Researcher: The target is precorrin-2 dehydrogenase from Pseudomonadota, possibly a single domain of it: MDHLPIFCQLRDRDCLIVGGGDVAERKARLLLEAGARLTVNALTFIPQFTVWANEGMLTLVEGPFDETLLDSCWLAIAGRSQPLTTIPSGDRSH

The starting antibody Fv, numbered sequentially along each chain, is: VH: QVHLQQSGAELLRPGTSVKMSCKASGYTSKYTYIGWTKQRPGHGLEWIGDIDPEYGYTNYNEKFKGKATLTADKSSSTAYMQFSSLTSEDSAIYYCARKYVAVGKGPIYDYWGQGTSVTVSS VL: DIILTQDELSNPVTSGESVSISCRSSKSVEGKGGRQLLNWFLQRPGQSPQLLIYLASNRYSGVSDRFSGSGSGTDFTLEISRVKAEDVGVYYCQQSLGGLVTFGGGTKLEIK

The two are predicted to dock like this:
């Protein structure tokens, strides 16, 4: 058994998700249900995130991973299927 | 730079309908809504609704459900508002405004069109 | 059903003085995570509204530091220091809780 289950009190705690896809959406839904103060940072977001942001349920930060967001959070979660071992480049010419 | 250009003034008869436009430029429509407000002469601002021009999601003030119809054409970056069954109470200036939801601090209405004047005469 | 109430200013303001504009909400405008979903706008005569303050206390880019916002829950205040002729117009508070927007009735600022 290589997992340790924990109980987290997240109500009104600052939480960060890095990623804006389907995995991030499922994690965001759980954190919102727990009452977390949620910020989501990603290069792109699936539509559900814009609905939540418009409703005032969470805050979106469009762009590459911004490490300064870690300075104000209790918990940071990877919103992808693989570990957060590399940070996407911030240079996005379009 | 962000710019919202609204269609020109309308003079209409009661019982008819009107469709006004709001053409957006200077930004991509991702993570935005176009909101619409009404301002009668001598009155304040009254929110009608908004639309996500990318995905078509709409929110309406309950007062305007059935009266206003919001649509958008992503390919031309243009949002539309149609009012039906016009009365003299619909005479007003109608503004569109961009709401950006990915600013990092919450949604803001940061850019406004110049307004479309609608006059409903007898 | 959130109603925003703004009081009228009783008299025109003397140029160079400070003024406070109030906005009272019928229900809390605090969103998830404690954010105060209340904004302030100025509409100068003959112009479109322009954003001044968002989330109760944050000045929008390019807005003079003579403007400041404060408050939480149901009671909010916009402060304008050293009032200038360019500040003449109508000030509106606006809330967006749940993606449904309402505006206050407006507070007219005049200079004598």
């Amino acid at each position: 058994m290589d997992h340790l289950p924990i109980f987290c009190q997240l109500r009104d705690r600052d939480c960060l998700i890095v990623g804006g896809g389907d995995v991030a959406e499922r994690k965001a839904r759980l954190l919102l249900e727990a009452g977390a103060r949620l910020t989501v940072n990603a290069l792109t977001f699936i539509p559900q995130f814009t609905v939540w942001a418009n409703e005032g349920m969470l805050t979106l930060v469009e762009g590459p991973f911004d490490e300064t967001l870690l300075d104000s959070c209790w918990l940071a979660i990877a919103g992808r299927s693989q570990p957060l071992t590399t940070i996407p480049s911030g240079d996005r010419s379009h | 730079q962000v710019h919202l250009q609204q269609s020109g003034a309308e003079l209409l008869r009661p019982g008819t309908s009107v469709k006004m436009s709001c053409k957006a430029s200077g930004y991509t429509s991702k993570y935005t809504y176009i909101g619409w407000t009404k301002q009668r002469p001598g009155h304040g601002l009254e929110w009608i609704g908004d639309i996500d021009p990318e995905y078509g999601y709409t929110n309406y003030n309950e007062k305007f459900k059935g009266k206003a119809t919001l649509t958008a054409d992503k390919s031309s970056s243009t949002a539309y508002m149609q009012f039906s069954s016009l009365t003299s109470e619909d005479s007003a200036i109608y503004y569109c405004a961009r709401k950006y939801v990915a600013v990092g601090k919450g949604p803001i209405y940061d850019y406004w069109g110049q307004g479309t004047s609608v006059t409903v005469s007898s | 059903d959130i109603i925003l109430t703004q009081d009228e200013l009783s008299n025109p303001v003397t140029s160079g003085e400070s003024v406070s504009i109030s906005c009272r909400s019928s229900k809390s405008v605090e969103g998830k995570g404690g954010r105060q979903l209340l904004n302030w706008f100025l509409q100068r005569p003959g112009q479109s509204p322009q954003l001044l303050i968002y989330l109760a206390s944050n000045r929008y880019s390019g807005v003079s530091d003579r403007f400041s916002g404060s408050g939480s829950g149901t009671d909010f205040t916009l402060e304008i220091s050293r009032v200038k002729a360019e500040d003449v117009g109508v000030y509106y508070c606006q809330q967006s809780l749940g993606g449904l927007v309402t505006f206050g009735g407006g507070t007219k600022l005049e200079i004598k």

Modeller: All structures and binding changes here are computed by a model, not measured.

Researcher: What happens with light Gly33 to Arg and light Leu37 to Ile, in CDR-L1?

Modeller: The variant scores below the starting sequence. Arg33 trades glycine's backbone hydrogen bond to target Arg37 for packing along that strand and a hydrogen bond to Thr39. Ile37 mostly loses leucine's contact with target Gly56. Either mutation could be responsible.

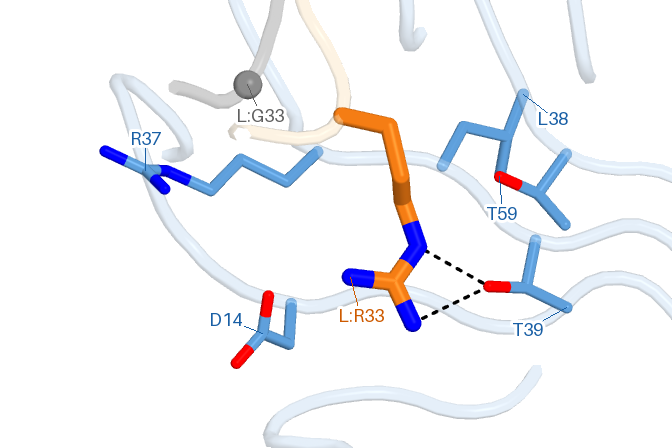
Light Gly33 to Arg near target Arg37, Thr39 and Thr59, with the old side chain gray, the new one orange and target residues blue. Throughout, dashed lines are the polar contacts of just the one model drawn; some don't hold up in repeat predictions, and the text doesn't count them.

Researcher: And heavy Tyr31 to Pro with heavy Lys99 to Leu?

Modeller: That is predicted to destabilize the complex greatly, leaving no reliable pose. In the parent sequence, Tyr31 of CDR-H1 lies against target Thr44, Phe45, Thr50 and Glu62 and hydrogen-bonds to the Phe45 backbone. Lys99 of CDR-H3 hydrogen-bonds to target Asn54. Neither replacement side chain can make such bonds.

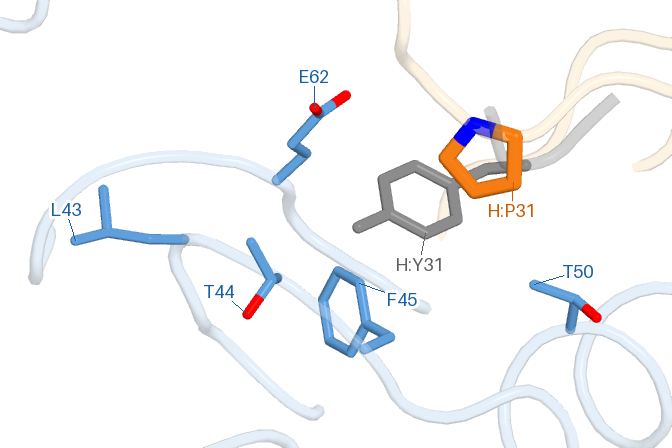
Heavy Tyr31 to Pro, overlaid on the parent pose, near target Thr44, Phe45, Thr50 and Glu62.

Researcher: What about heavy Val103 to Trp, in CDR-H3?

Modeller: It scores far below the parent sequence, and the model cannot place it with confidence. Valine only grazes target Leu60, but its neighbours lie right against that strand, so tryptophan may be too bulky.

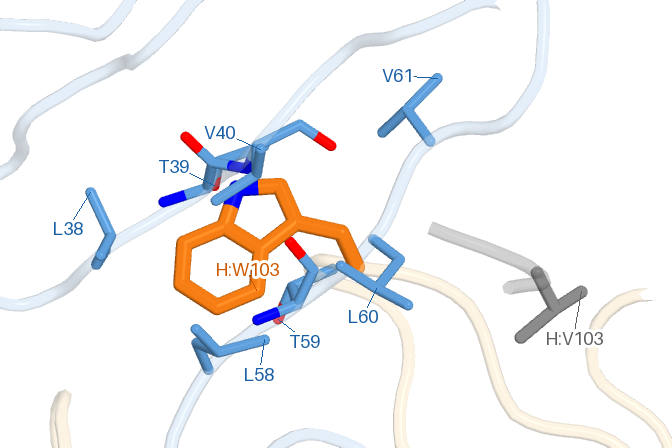
Heavy Val103 to Trp, overlaid on the parent pose, near target Leu38, Thr59 and Leu60.

Researcher: Heavy Tyr55 to Lys, in CDR-H2?

Modeller: A large destabilization is predicted, with no trustworthy pose. Tyr55 rests on Pro47 in the target's helix. Aromatic rings stack well on proline, and a flexible, charged lysine is probably a poor substitute.

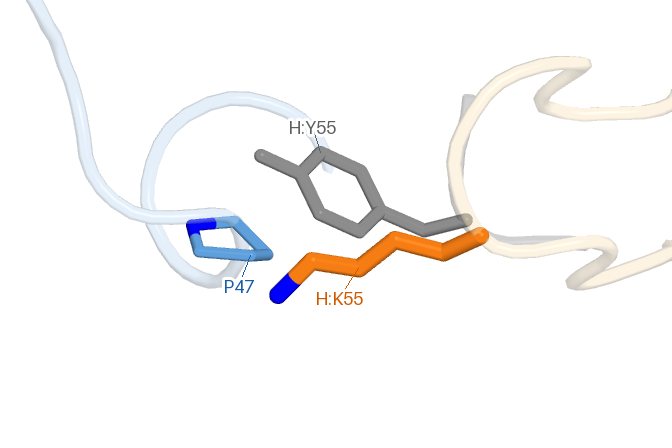
Heavy Tyr55 to Lys, overlaid on the parent pose, beside target Pro47.

Researcher: How do heavy Gly104 to Leu and light Gly98 to Arg fare?

Modeller: They score about level with the parent sequence. Leu104 packs against target Thr59 and Val61, while the backbone hydrogen bond to target Leu60 passes from heavy position 104 to Val103. In CDR-L3, Arg98 keeps glycine's backbone bond to target Glu55.

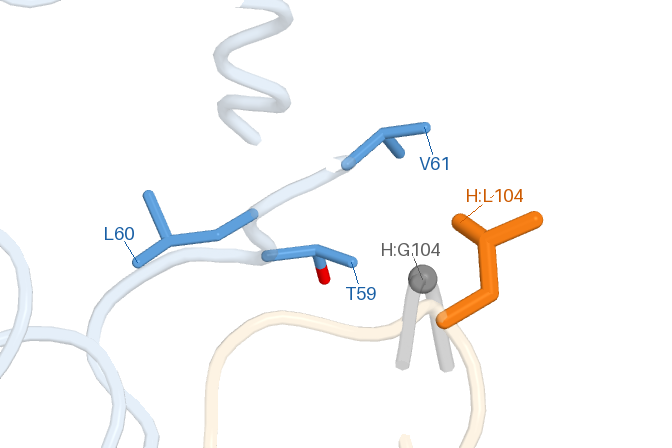
Heavy Gly104 to Leu beside target Thr59, Leu60 and Val61.

Researcher: And heavy Gly104 to Asn alone?

Modeller: The predicted stability is essentially unchanged. Asn104 keeps the backbone bond to target Leu60 and adds contact with Thr59 and Val61, while light Arg35 ends up near the like-charged target Arg37. Backbone pairing seems to matter more here than the side chain.

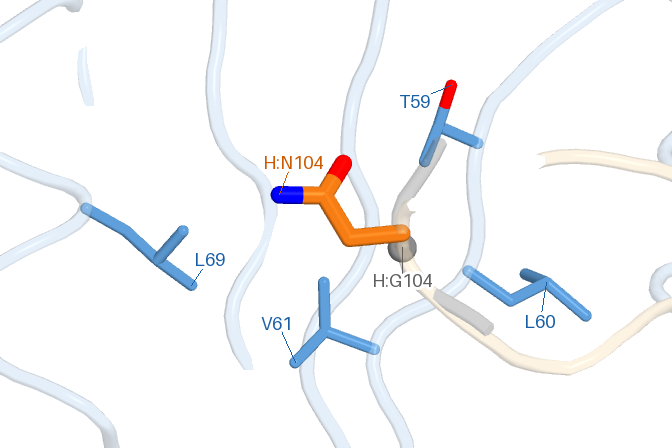
Heavy Gly104 to Asn beside target Thr59, Leu60 and Val61.

Researcher: What does heavy Tyr33 to Lys do, in CDR-H1?

Modeller: It falls far below the parent sequence, and its placement is uncertain. Tyr33 lies against Asn54 on the target helix, offering a broad, flat surface that lysine presumably cannot replace.

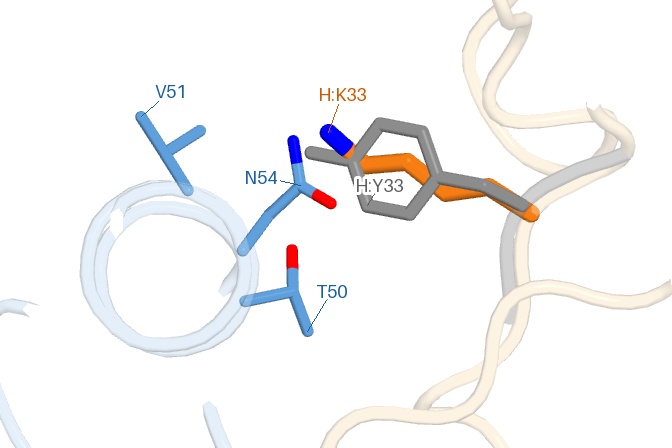
Heavy Tyr33 to Lys, overlaid on the parent pose, near target Thr50, Val51 and Asn54.

Researcher: Suppose heavy Tyr33 to Arg comes with heavy Tyr55 to Phe?

Modeller: The pair is predicted to destabilize the complex severely, with no dependable pose. Phenylalanine retains a ring that could meet target Pro47, so losing the ring beside Asn54 is the likelier cause, though the two are not separated.

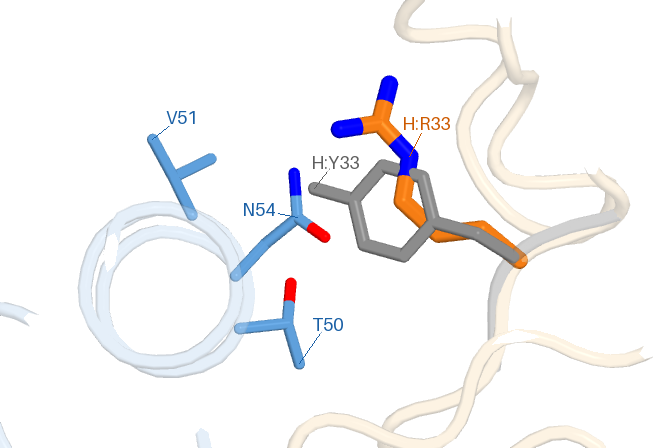
Heavy Tyr33 to Arg, overlaid on the parent pose, near target Thr50, Val51 and Asn54.

Researcher: Light Arg35 to Met, in CDR-L1?

Modeller: This is predicted to stabilize the complex, and it becomes the parent sequence. Arginine hydrogen-bonded to target Thr59, whereas methionine packs against Thr59 and Gly56. Light Glu30 gains a salt bridge with target Arg37, and light Gly33 a backbone bond to Gly56. Removing a positive charge near Arg37 may let the loop settle closer.

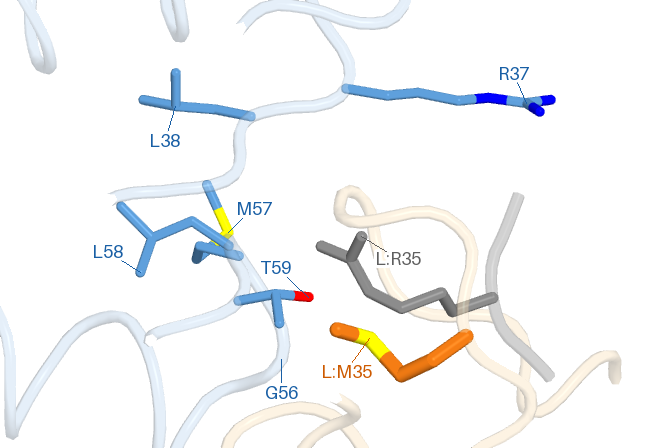
Light Arg35 to Met near target Arg37, Gly56 and Thr59.

Researcher: What about heavy Gly106 to Arg with light Leu97 to Lys?

Modeller: The variant scores far below the new parent sequence and yields no convincing pose. Gly106 in CDR-H3 only brushes target Thr59, as Leu97 in CDR-L3 does Glu55. Such faint contacts don't explain the loss.

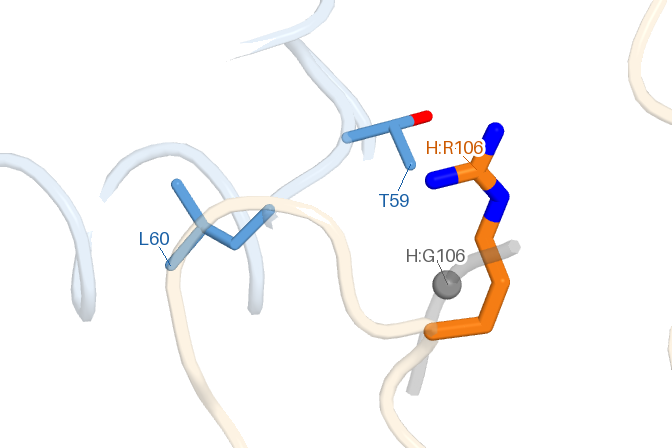
Heavy Gly106 to Arg, overlaid on the parent pose, near target Thr59 and Leu60.

Researcher: Heavy Tyr33 to Thr with light Gly34 to Ser?

Modeller: Strong destabilization is predicted, and the pose is unreliable. Tyr33 covers target Thr50 and Asn54 in this parent sequence, and threonine is probably too short to do so. Gly34 hardly meets target Arg37, but its mutation could also contribute.

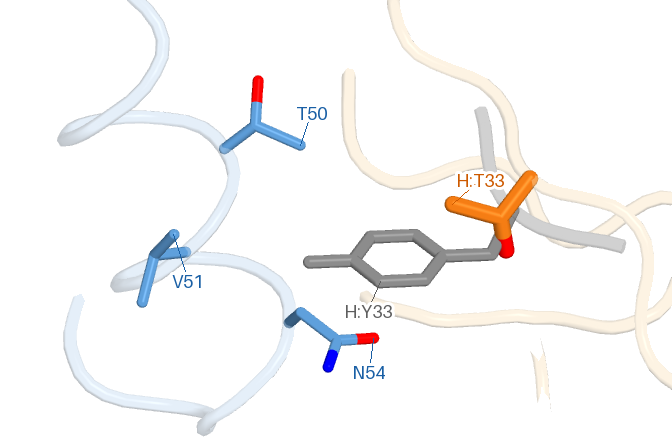
Heavy Tyr33 to Thr near target Thr50, Val51 and Asn54.

Researcher: And heavy Tyr31 to Ile with heavy Pro107 to Asp?

Modeller: These score well below the parent sequence, a large loss with no settled pose. Isoleucine lacks tyrosine's reach and its hydroxyl for the target Phe45 backbone. Pro107 in CDR-H3 only skims target Ala53 and Asn54, though it may hold the loop's shape.

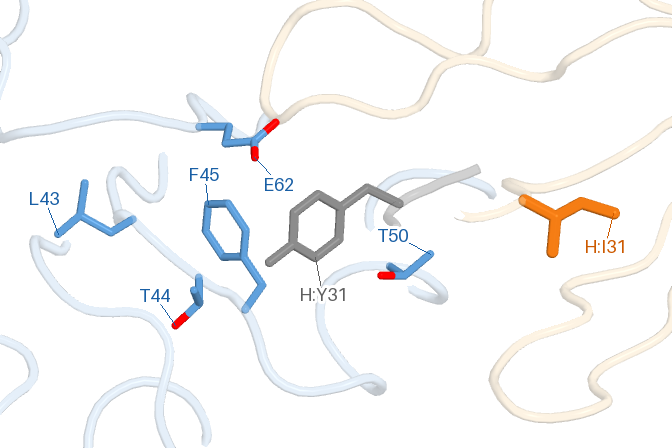
Heavy Tyr31 to Ile, overlaid on the parent pose, near target Thr44, Phe45 and Glu62.

Researcher: How about heavy Tyr55 to Asp with light Gly99 to Ala?

Modeller: The complex is predicted to be much less stable, and no pose is credible. Aspartate, like lysine, offers target Pro47 a charge in place of a ring. Light Gly99 has only marginal contact with target Asn54 and Glu55, and its share is unknown.

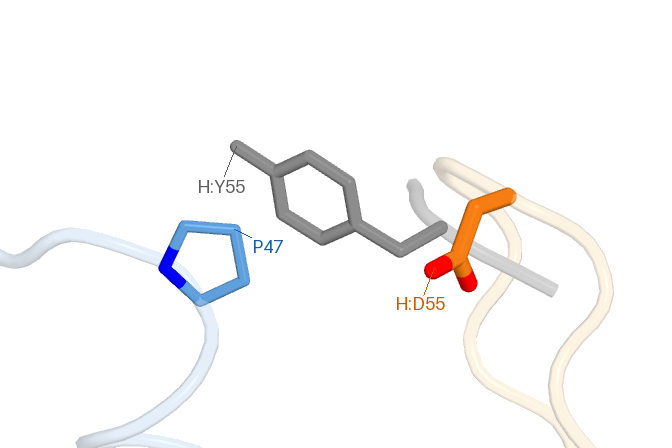
Heavy Tyr55 to Asp, overlaid on the parent pose, beside target Pro47.

Researcher: Light Lys32 to Arg with light Gly33 to Pro?

Modeller: Together they score above the parent sequence and are carried forward. Lys32 touched target Met57 and made a backbone bond to Gly56. Arg32 keeps both, extends over Arg37, Leu58 and Thr59, and hydrogen-bonds to Thr39 and the Leu38 backbone. Pro33 gives up glycine's backbone bonds to Gly56 and Met57, but packs against target Asp12, Ala36 and Arg37, bonding to Arg37 through its own backbone. The wider contact apparently outweighs the loss of light Glu30's salt bridge and the like charges of light Arg32 and target Arg37.

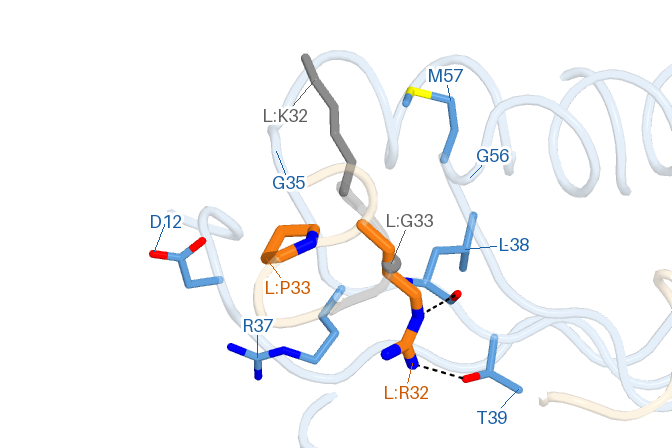
Light Lys32 to Arg and Gly33 to Pro near target Asp12, Arg37, Thr39 and Met57.

Researcher: What of heavy Tyr31 to Gln with heavy Pro107 to Ile?

Modeller: That variant scores far below the parent sequence. Gln31 retains only packing with target Phe45, losing the hydrogen bond and the contacts with Thr44, Thr50 and Glu62. Ile107 adds target Ala53 to proline's Asn54 contact, and heavy Ser29 bonds to Glu62, but heavy Val101 leaves Thr50. The missing tyrosine is the likelier cause.

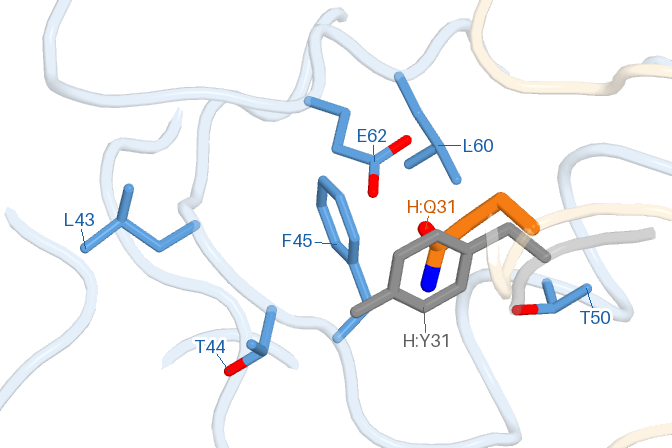
Heavy Tyr31 to Gln near target Thr44, Phe45, Thr50 and Glu62.

Researcher: Heavy Tyr33 to Trp with light Leu97 to Phe?

Modeller: It scores on a par with the parent sequence, which stays. Trp33 lies against target Asn54 as tyrosine did, and Phe97 remains peripheral, near Glu55. This suggests that heavy position 33 needs an aromatic ring, though not necessarily tyrosine's.

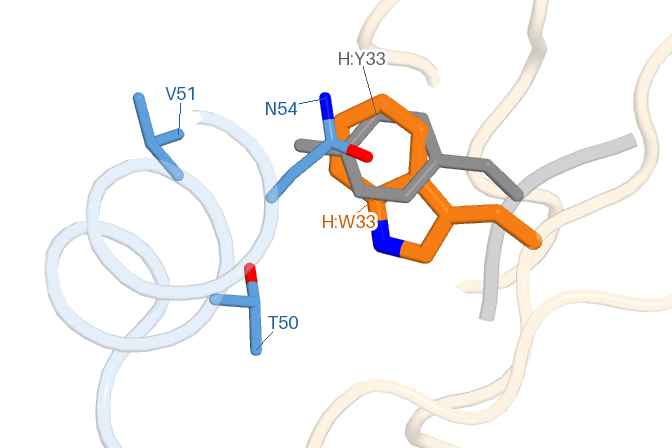
Heavy Tyr33 to Trp near target Thr50, Val51 and Asn54.

Researcher: And heavy Asp52 to Leu with heavy Tyr57 to Glu, in CDR-H2?

Modeller: The pair is predicted to stabilize the complex and is kept. Leu52 packs against target Thr50, which aspartate scarcely reached. Glu57 gives up tyrosine's contact with Pro47, stays against Val51 and hydrogen-bonds to Thr50. Heavy Tyr33, Tyr55 and Ser29 gain hydrogen bonds to the Thr50 backbone, the Phe45 backbone and Glu62 respectively, while heavy Val101 loses Thr50 and Asn54. Closer enclosure of Thr50 may explain the gain, but neither mutation can be credited alone.

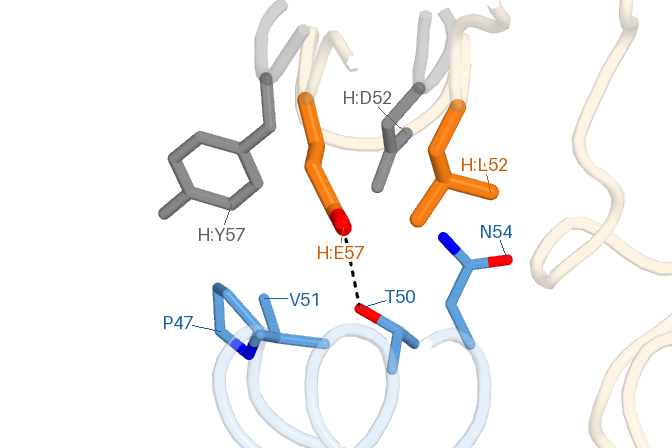
Heavy Tyr57 to Glu and Asp52 to Leu near target Pro47, Thr50 and Val51.

Researcher: Which design comes out best overall?

Modeller: The one combining light Arg32, Pro33 and Met35 with heavy Leu52 and Glu57. It scores far above the start, with a confidently predicted interface: VH: QVHLQQSGAELLRPGTSVKMSCKASGYTSKYTYIGWTKQRPGHGLEWIGDILPEYGETNYNEKFKGKATLTADKSSSTAYMQFSSLTSEDSAIYYCARKYVAVGKGPIYDYWGQGTSVTVSS VL: DIILTQDELSNPVTSGESVSISCRSSKSVEGRPGMQLLNWFLQRPGQSPQLLIYLASNRYSGVSDRFSGSGSGTDFTLEISRVKAEDVGVYYCQQSLGGLVTFGGGTKLEIK

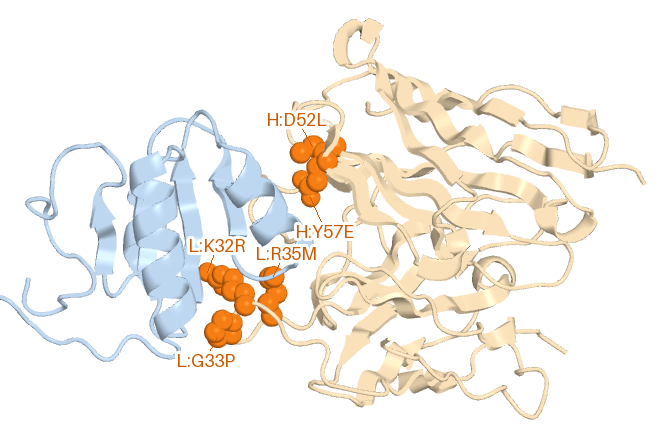
The whole final complex, with the target pale blue, the binder pale orange and the mutated side chains as orange spheres.

Researcher: So what does this target want from a binder?

Modeller: The predictions favor aromatic side chains along the target helix and the loop before it: heavy Tyr31 at Phe45, Tyr55 at Pro47, and tyrosine or tryptophan at heavy 33 against Asn54. Around target Thr50, they favor nonpolar heavy Leu52 paired with hydrogen-bonding Glu57. CDR-H3 pairs its backbone with target Leu60 and Glu62 and tolerates leucine or asparagine at 104. In the light chain, they favor uncharged Met35 over target Gly56 and Thr59, and Arg32 with Pro33 along the Arg37 strand. They disfavor tryptophan at heavy 103, non-aromatic residues at heavy 33 and 55 and, judging only from paired mutations, replacing heavy Tyr31.